# Fitting an antibody to a mixed polar and nonpolar site on an SseB domain protein

A site that mixes charged loops with exposed nonpolar side chains poses a problem: a binder must cover the hydrophobic groups without stripping water from charges that then lack a partner. Here an antibody Fv faced such a surface on the SseB protein N-terminal domain-containing protein from Corynebacterium. All structures and binding outcomes below were computed, not measured.

Target sequence: MGILDSLRNLLGADAVPRLVDYPEELAMTEVDALEVHTAHITPDTKEILVIITLDPRAFRLAKSTTEPLRMTCGKNRPVTWIPVRKEALPALDPTLGWIIPLSPATREELSALDDDTAEVELKSVNVGLVVTEVVI

Starting Fv: VH: EVQLVQSGAEVKKPGESLKISCKGSGYNFDNAFIGWVRQMPGKGLEWMGIINEAYSFLRYSPSFQGQVTISADKSISTAYLQWSSLKASDTAMYYCAREDADPNPDTGFDYWGQGTLVTVSS VL: QSVLTQPPSVSGAPGQRVTISCTGSSSNIGDFNEVHWYQQLPGTAPKLLIYGNDDRPSGVPDRFSGSKSGTSASLAITGLQSEDEADYYCQSADIRQKRYVFGGGTKLTVL

Modelled complex:
């Protein structure tokens, strides 16, 4: 059961993904690698798979944050991790960049990962993470 | 080549409804936001709101929330701006503009429509 | 009053250098916000001129340049030409107000 099946269940069943409420407070951090890729899941569908490539420090911060956290890397699209009560899908926001909702299930998935994880699928939020070392 | 083509100029009376359009081509409509920008006669640019239907994202500027409706139909690569009851103060040029949603550097509004002049007078 | 403050007008002679300032606050022009600039020629739609503080889209001459420092941004135009006569707008995202914000615009007159 992969990211595709989770997304289809949410979209095909009965619901438009809920928007995440804007946080009242927002922590900021610059990281060394942060890039979001979107891809079509199959040739005949417009459904989008979200994959985030980030450095090991960014990964550890995403694993450990208990507050809304806006990550930036140079001029790349920001990624904002937002703790939420209910599951939601990633969304693009003009001011926060990619919003990644951290439901209790997603935070549990993240907390179970070792810091040396190279790749992971966050099934509760339908997001792939690729952890890569920064090359200087 | 990316293009945004807007519907033609409108002359309306107060109280009438109106829906204007912005059709995109030359890119994957799902991979970009469409924003709406008002320019009142002799004035500057005002951001009204932004939409990406594929990601179910819609945001209004606080100044325009409840005053207009922004929508899209991704099957025809078209975004819309709509009034249920026009006022004379809605007389302005209205632009649509694209913001790339792919993981490129943030480029702001990189392509703009030609504008739709809306004139509301009795 | 606009959130981003620009001078209402600037002027210069052909061949000269002019600058246009854009002053904001930490929530819209700061370490984590990018500033974009648009040129609006008379009777036309705005056109992206500078993005990401200092990057030029393809087709924009290198006599246009941008910079950002603190809570302010600046657009510089060197080798001023008559076709540069236009309105210029800065734009950023304000994370507290949760919206895009434009400067009030600057009318550039070429003498």
């Amino acid at each position: 059961m992969g990211i595709l099946d989770s997304l289809r269940n949410l979209l095909g069943a009965d619901a438009v993904p809920r928007l995440v409420d804007y946080p009242e407070e927002l922590a900021m951090t610059e990281v060394d690698a942060l890039e979001v890729h979107t891809a079509h899941i199959t040739p005949d569908t417009k459904e989008i798979l979200v994959i985030i490539t980030l450095d090991p420090r960014a990964f550890r911060l995403a694993k450990s944050t208990t507050e809304p956290l806006r990550m930036t890397c140079g001029k790349n699209r920001p990624v904002t991790w937002i703790p939420v009560r209910k599951e939601a899908l990633p969304a693009l926001d003009p001011t926060l960049g990619w919003i990644i909702p951290l439901s209790p299930a997603t935070r549990e998935e993240l907390s179970a990962l070792d810091d040396d994880t190279a790749e992971v699928e966050l099934k509760s939020v339908n997001v792939g993470l690729v952890v890569t070392e920064v090359v200087i | 080549e990316v293009q945004l083509v807007q519907s033609g100029a409108e002359v309306k009376k107060p109280g009438e409804s109106l829906k204007i359009s912005c059709k995109g081509s030359g890119y994957n409509f799902d991979n970009a936001f469409i924003g709406w920008v008002r320019q009142m006669p002799g004035k500057g640019l005002e951001w009204m709101g932004i939409i990406n239907e594929a990601y179910s994202f819609l945001r209004y500027s606080p100044s325009f929330q409840g005053q207009v409706t922004i929508s899209a139909d991704k099957s025809i690569s078209t975004a819309y701006l709509q009034w249920s009851s026009l006022k004379a103060s809605d007389t302005a040029m209205y632009y649509c503009a694209r913001e790339d949603a792919d993981p490129n550097p943030d480029t702001g509004f990189d392509y703009w429509g030609q504008g739709t002049l809306v004139t509301v007078s009795s | 009053q606009s959130v981003l403050t620009q001078p209402p007008s600037v002027s210069g002679a052909p061949g000269q250098r002019v600058t246009i300032s854009c002053t904001g606050s930490s929530s819209n022009i700061g370490d984590f916000n990018e500033v974009h600039w648009y040129q609006q020629l008379p009777g036309t739609a705005p056109k992206l001129l500078i993005y990401g503080n200092d990057d030029r889209p393809s087709g924009v001459p290198d006599r246009f340049s941008g910079s950002k420092s603190g809570t302010s941004a600046s657009l510089a135009i060197t080798g001023l030409q008559s076709e540069d006569e236009a309105d210029y707008y800065c734009q950023s995202a304000d994370i507290r107000q949760k919206r895009y914000v434009f400067g009030g615009g600057t009318k550039l007159t070429v003498l």

Numbering is sequential along each chain rather than by an antibody scheme. Binder residues carry VH or VL; all others belong to the target. Each step was made on, and compared with, the best variant so far, called the reference.

## Step 1. VL E34N

VL E34, in CDR-L1, lay against target K75. With asparagine in its place, the modelled interface improved, and this variant became the reference.

VL N34 still touched K75 and added a hydrogen bond to its backbone, while several VH contacts rearranged. Because VL D54 and VL D55 already paired with the lysine's charge, a neutral amide able to bond to the main chain was probably more useful than another carboxylate.

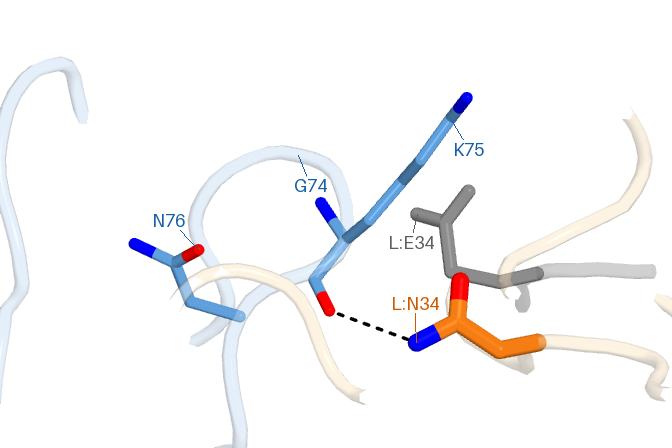
VL E34N beside target G74, K75 and N76, with the old side chain gray, the new one orange and the target residues blue. Here and below, any dashes link polar atoms that lie close in one sampled model; only those that persist from model to model count as bonds in the text.

## Step 2. VH Y55L and VL K98R

VH Y55, in CDR-H2, hydrogen-bonded to T38 and touched I48, while VL K98, in CDR-L3, rested on Y22. The variant with leucine and arginine at these positions underperformed in silico and was set aside.

The leucine contacted I48 and W98 but had no hydroxyl for T38, and the arginine lay against L19 instead of Y22. Either lost interaction could have mattered; the paired substitutions could not be separated.

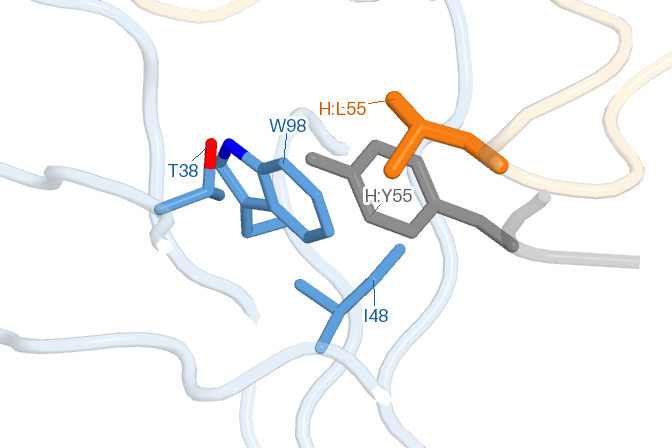
VH Y55L with target T38, I48 and W98.

## Step 3. VH N104Y

In CDR-H3, VH N104 sat against E35 and N76. Substituting tyrosine gave what was expected to be a weaker binder, so the asparagine stayed.

The tyrosine kept both neighbours and hydrogen-bonded to E35, but the Fv shifted, gaining some contacts and losing others, including that between VH D102 and H37. The larger ring may have fitted only at a cost to the surrounding interface.

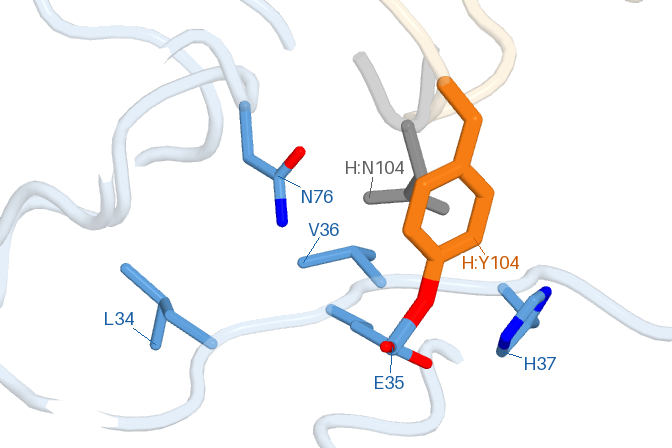
VH N104Y with target L34, E35, V36, H37 and N76.

## Step 4. VH Y55R and VL F32G

Arginine replaced VH Y55, the partner of T38 and I48. Glycine replaced VL F32 of CDR-L1, which touched M28, E30 and T72 and bonded to R70 through its backbone. The modelled interface improved greatly, and both substitutions were carried forward.

Neither new residue made much contact: VH R55 grazed L92 and W98, and VL G32 scarcely reached G74. However, the Fv moved, and VH P103 and VH N104 gained hydrogen bonds to R77. Removing one or both rings may have let CDR-H3 settle more favorably, although neither substitution could be credited alone.

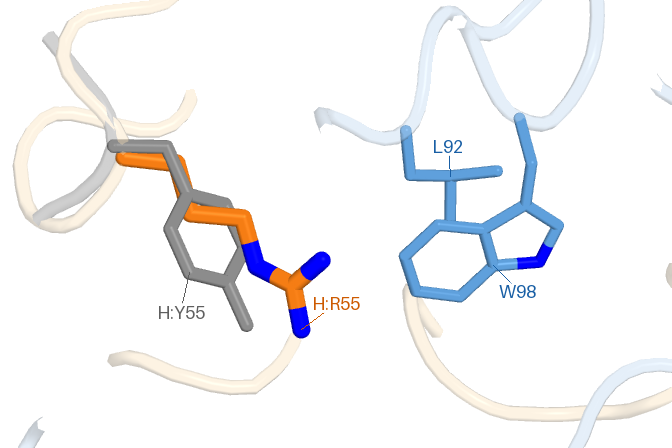
VH Y55R near target L92 and W98, with the old binder superimposed on the new pose.

## Step 5. VH F57I

The ring of VH F57, in CDR-H2, covered D93 and P94. When it became isoleucine, the modelled interface deteriorated, and the phenylalanine was retained.

The isoleucine touched L92 instead. Aromatic faces pack well against proline, and a shorter, branched side chain probably could not reproduce that fit.

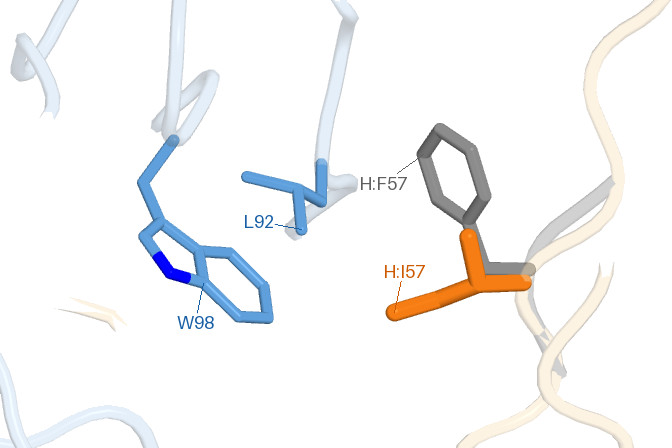
VH F57I near target L92 and W98, with the old binder superimposed on the new pose.

## Step 6. VH P105K

VH P105, in CDR-H3, leaned on K75. The lysine variant outperformed the reference in silico and took its place.

VH K105 hydrogen-bonded to R77 through its backbone. Nearby, VH P103 switched its backbone bond from R77 to W98, and VH N104 lost a bond to R77 but gained contact with E35. Proline lacks an amide hydrogen and restricts the main chain, so the benefit plausibly came from freeing the backbone rather than adding charge.

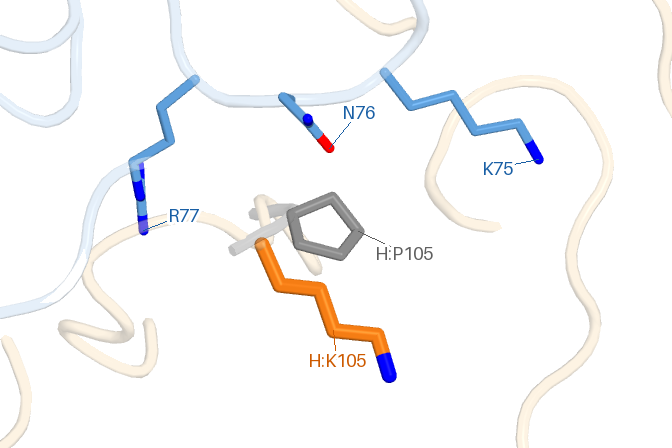
VH P105K with target K75, N76 and R77.

## Step 7. VH D100P

VH D100, also in CDR-H3, made a backbone hydrogen bond to R77. Proline left the modelled interface about as good as before and was not adopted.

The bond survived, suggesting that it relied on the carbonyl oxygen, which proline also has.

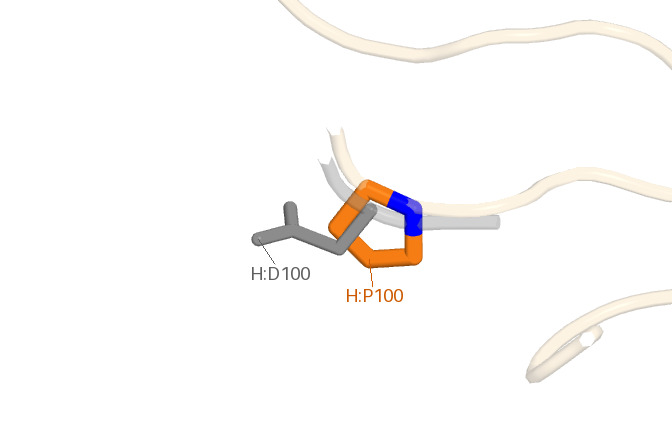
The VH D100P substitution, with no target residue near enough to draw.

## Step 8. VL Y100D

VL Y100, in CDR-L3, lay across P94 and T95 and hydrogen-bonded to the P94 backbone. The aspartate variant performed comparably in silico, and the reference stood.

VL D100 bonded to T95. Elsewhere, VH D106 met R77, while VH W47 lost touch with T95. The new interactions may have offset the lost packing.

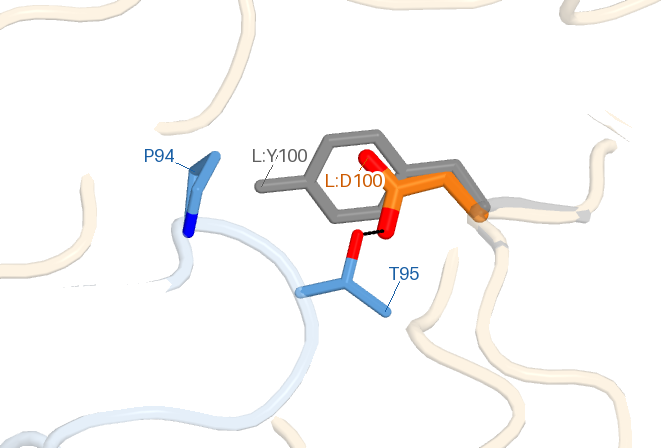
VL Y100D with target P94 and T95.

## Step 9. VL R99Q

The neighbouring VL R99 only brushed T95. With glutamine there, predicted binding was essentially unchanged, so the arginine remained.

The glutamine was similarly peripheral, which suggested that the charge contributed little.

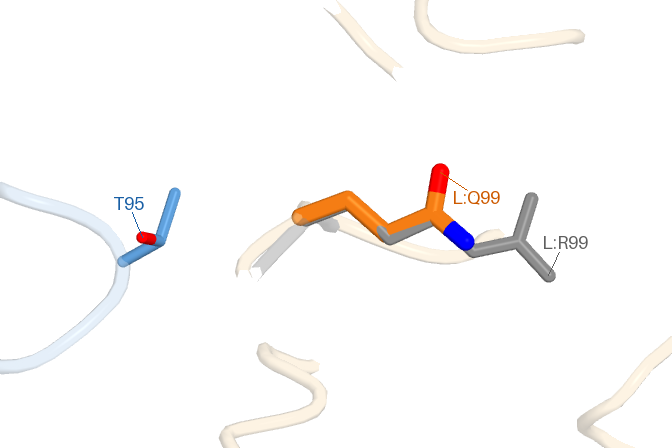
VL R99Q beside target T95.

## Step 10. VH D100S

VH D100, with its main-chain bond to R77, was next changed to serine. This variant was expected to bind about as well as the reference and was not kept.

The bond again persisted, and VH S56 picked up a contact with P17. The similar results for aspartate, proline and serine pointed to a backbone role for this position.

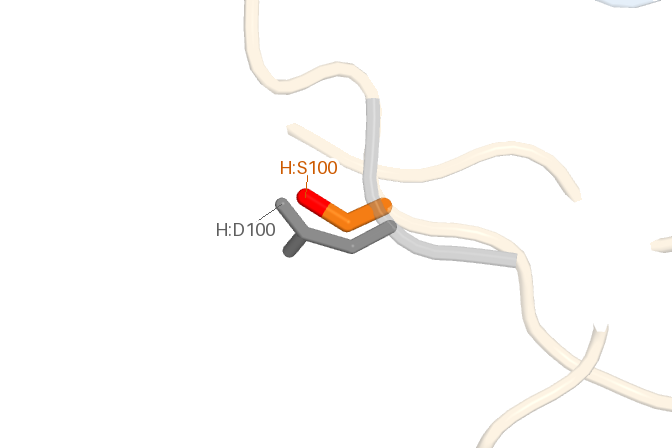
The VH D100S substitution, with no target residue within drawing distance.

## Step 11. VH E99M and VL R96S

VH E99, in CDR-H3, formed a salt bridge with R77, and VL R96, in CDR-L3, touched E24. Changing them to methionine and serine made little difference in silico, and neither was carried forward.

The methionine only skimmed P94, and the serine had no lasting target contact. The salt bridge may have barely repaid the cost of desolvating its charges, though opposing effects of the two substitutions remained possible.

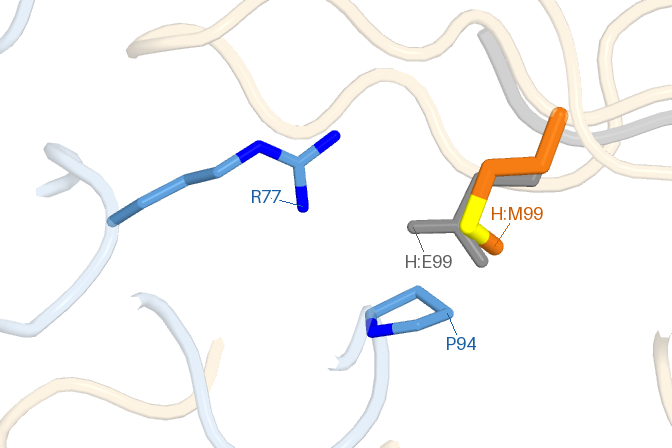
VH E99M with target R77 and P94.

## Step 12. VL N33D

VL N33, in CDR-L1, hydrogen-bonded to R70. With aspartate, the modelled interface neither improved nor deteriorated appreciably, leaving the reference in place.

The hydrogen bond became a salt bridge. Its added attraction was perhaps balanced by the greater cost of taking a carboxylate out of water.

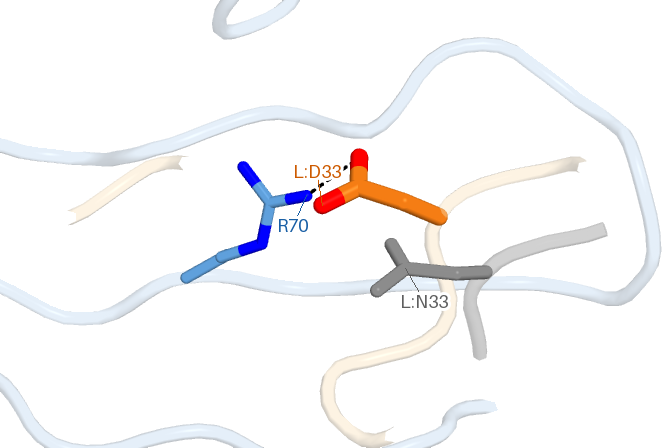
VL N33D beside target R70.

## Step 13. VL G32H

VL G32, in marginal contact with G74, was replaced by histidine. Computed binding stayed about level, and the glycine was kept.

The histidine rested on T72 without evident benefit. The position evidently had room for a ring in this pose, so glycine itself did not seem essential.

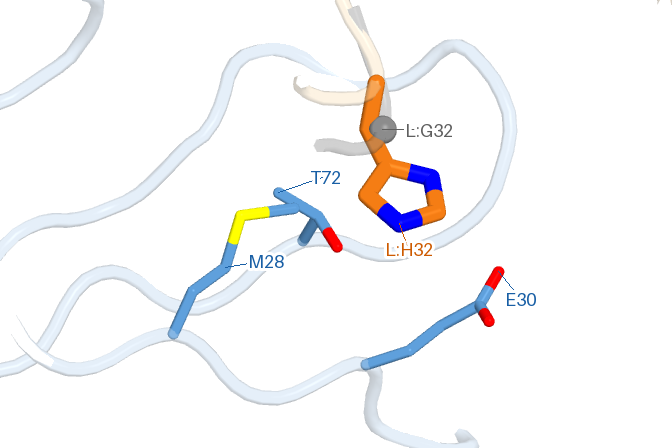
VL G32H with target M28, E30 and T72.

## Step 14. VL Y100N

Asparagine replaced VL Y100, which covered P94 and T95 and bonded to the P94 backbone. The variant roughly matched the reference in silico and did not displace it.

Like aspartate, asparagine hydrogen-bonded to T95, with the same changes at VH D106 and VH W47. A small polar group, charged or neutral, apparently could stand in for the ring.

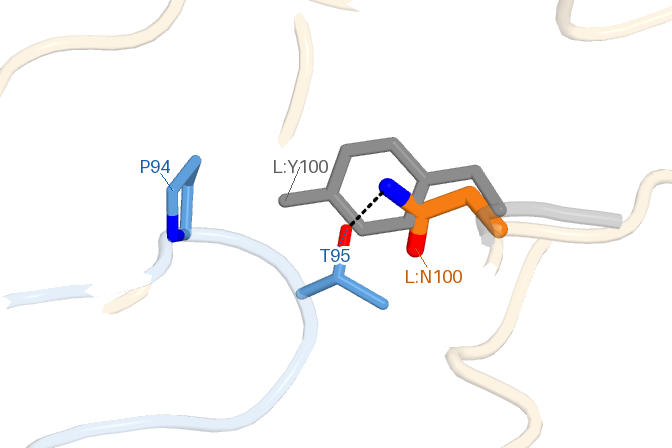
VL Y100N with target P94 and T95.

## What the target wants from a binder

The best variant was the reference from step 6, combining VH Y55R, VH P105K, VL F32G and VL E34N. It was expected to be a much stronger binder than the starting Fv, and its interface was predicted with confidence.

Final Fv: VH: EVQLVQSGAEVKKPGESLKISCKGSGYNFDNAFIGWVRQMPGKGLEWMGIINEARSFLRYSPSFQGQVTISADKSISTAYLQWSSLKASDTAMYYCAREDADPNKDTGFDYWGQGTLVTVSS VL: QSVLTQPPSVSGAPGQRVTISCTGSSSNIGDGNNVHWYQQLPGTAPKLLIYGNDDRPSGVPDRFSGSKSGTSASLAITGLQSEDEADYYCQSADIRQKRYVFGGGTKLTVL

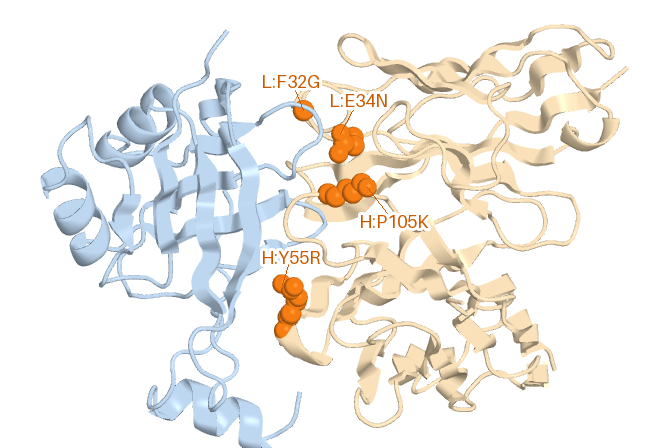
The whole final complex, with the target pale blue, the binder pale orange and side chains that differ from the start shown as orange spheres.

The predictions favored close hydrogen bonding to the target loop from K75 to R77. At K75, this meant a neutral amide at VL 34, alongside salt bridges from VL D54 and VL D55. R77 was held largely by the CDR-H3 backbone, with compact asparagine preferred to tyrosine at VH 104 and lysine to proline at VH 105.

Around D93 and P94, the models favored an aromatic ring at VH 57. VH R59 paired with D93, VH P103 lay against V36, H37 and W98, and VL I95 covered M28, R70 and L96, although these binder positions were never varied.

The predictions argued against bulk at VH 104, isoleucine at VH 57 and the pairing of VH L55 with VL R98. They strongly preferred VH R55 with VL G32 over the original aromatic pair. VH 100, VL 99 and VL 100 tolerated the substitutions tried, and variants that added or removed a salt bridge at R70 or R77 changed little. In these models, loop fit and backbone hydrogen bonds appeared to matter more than additional charge pairs.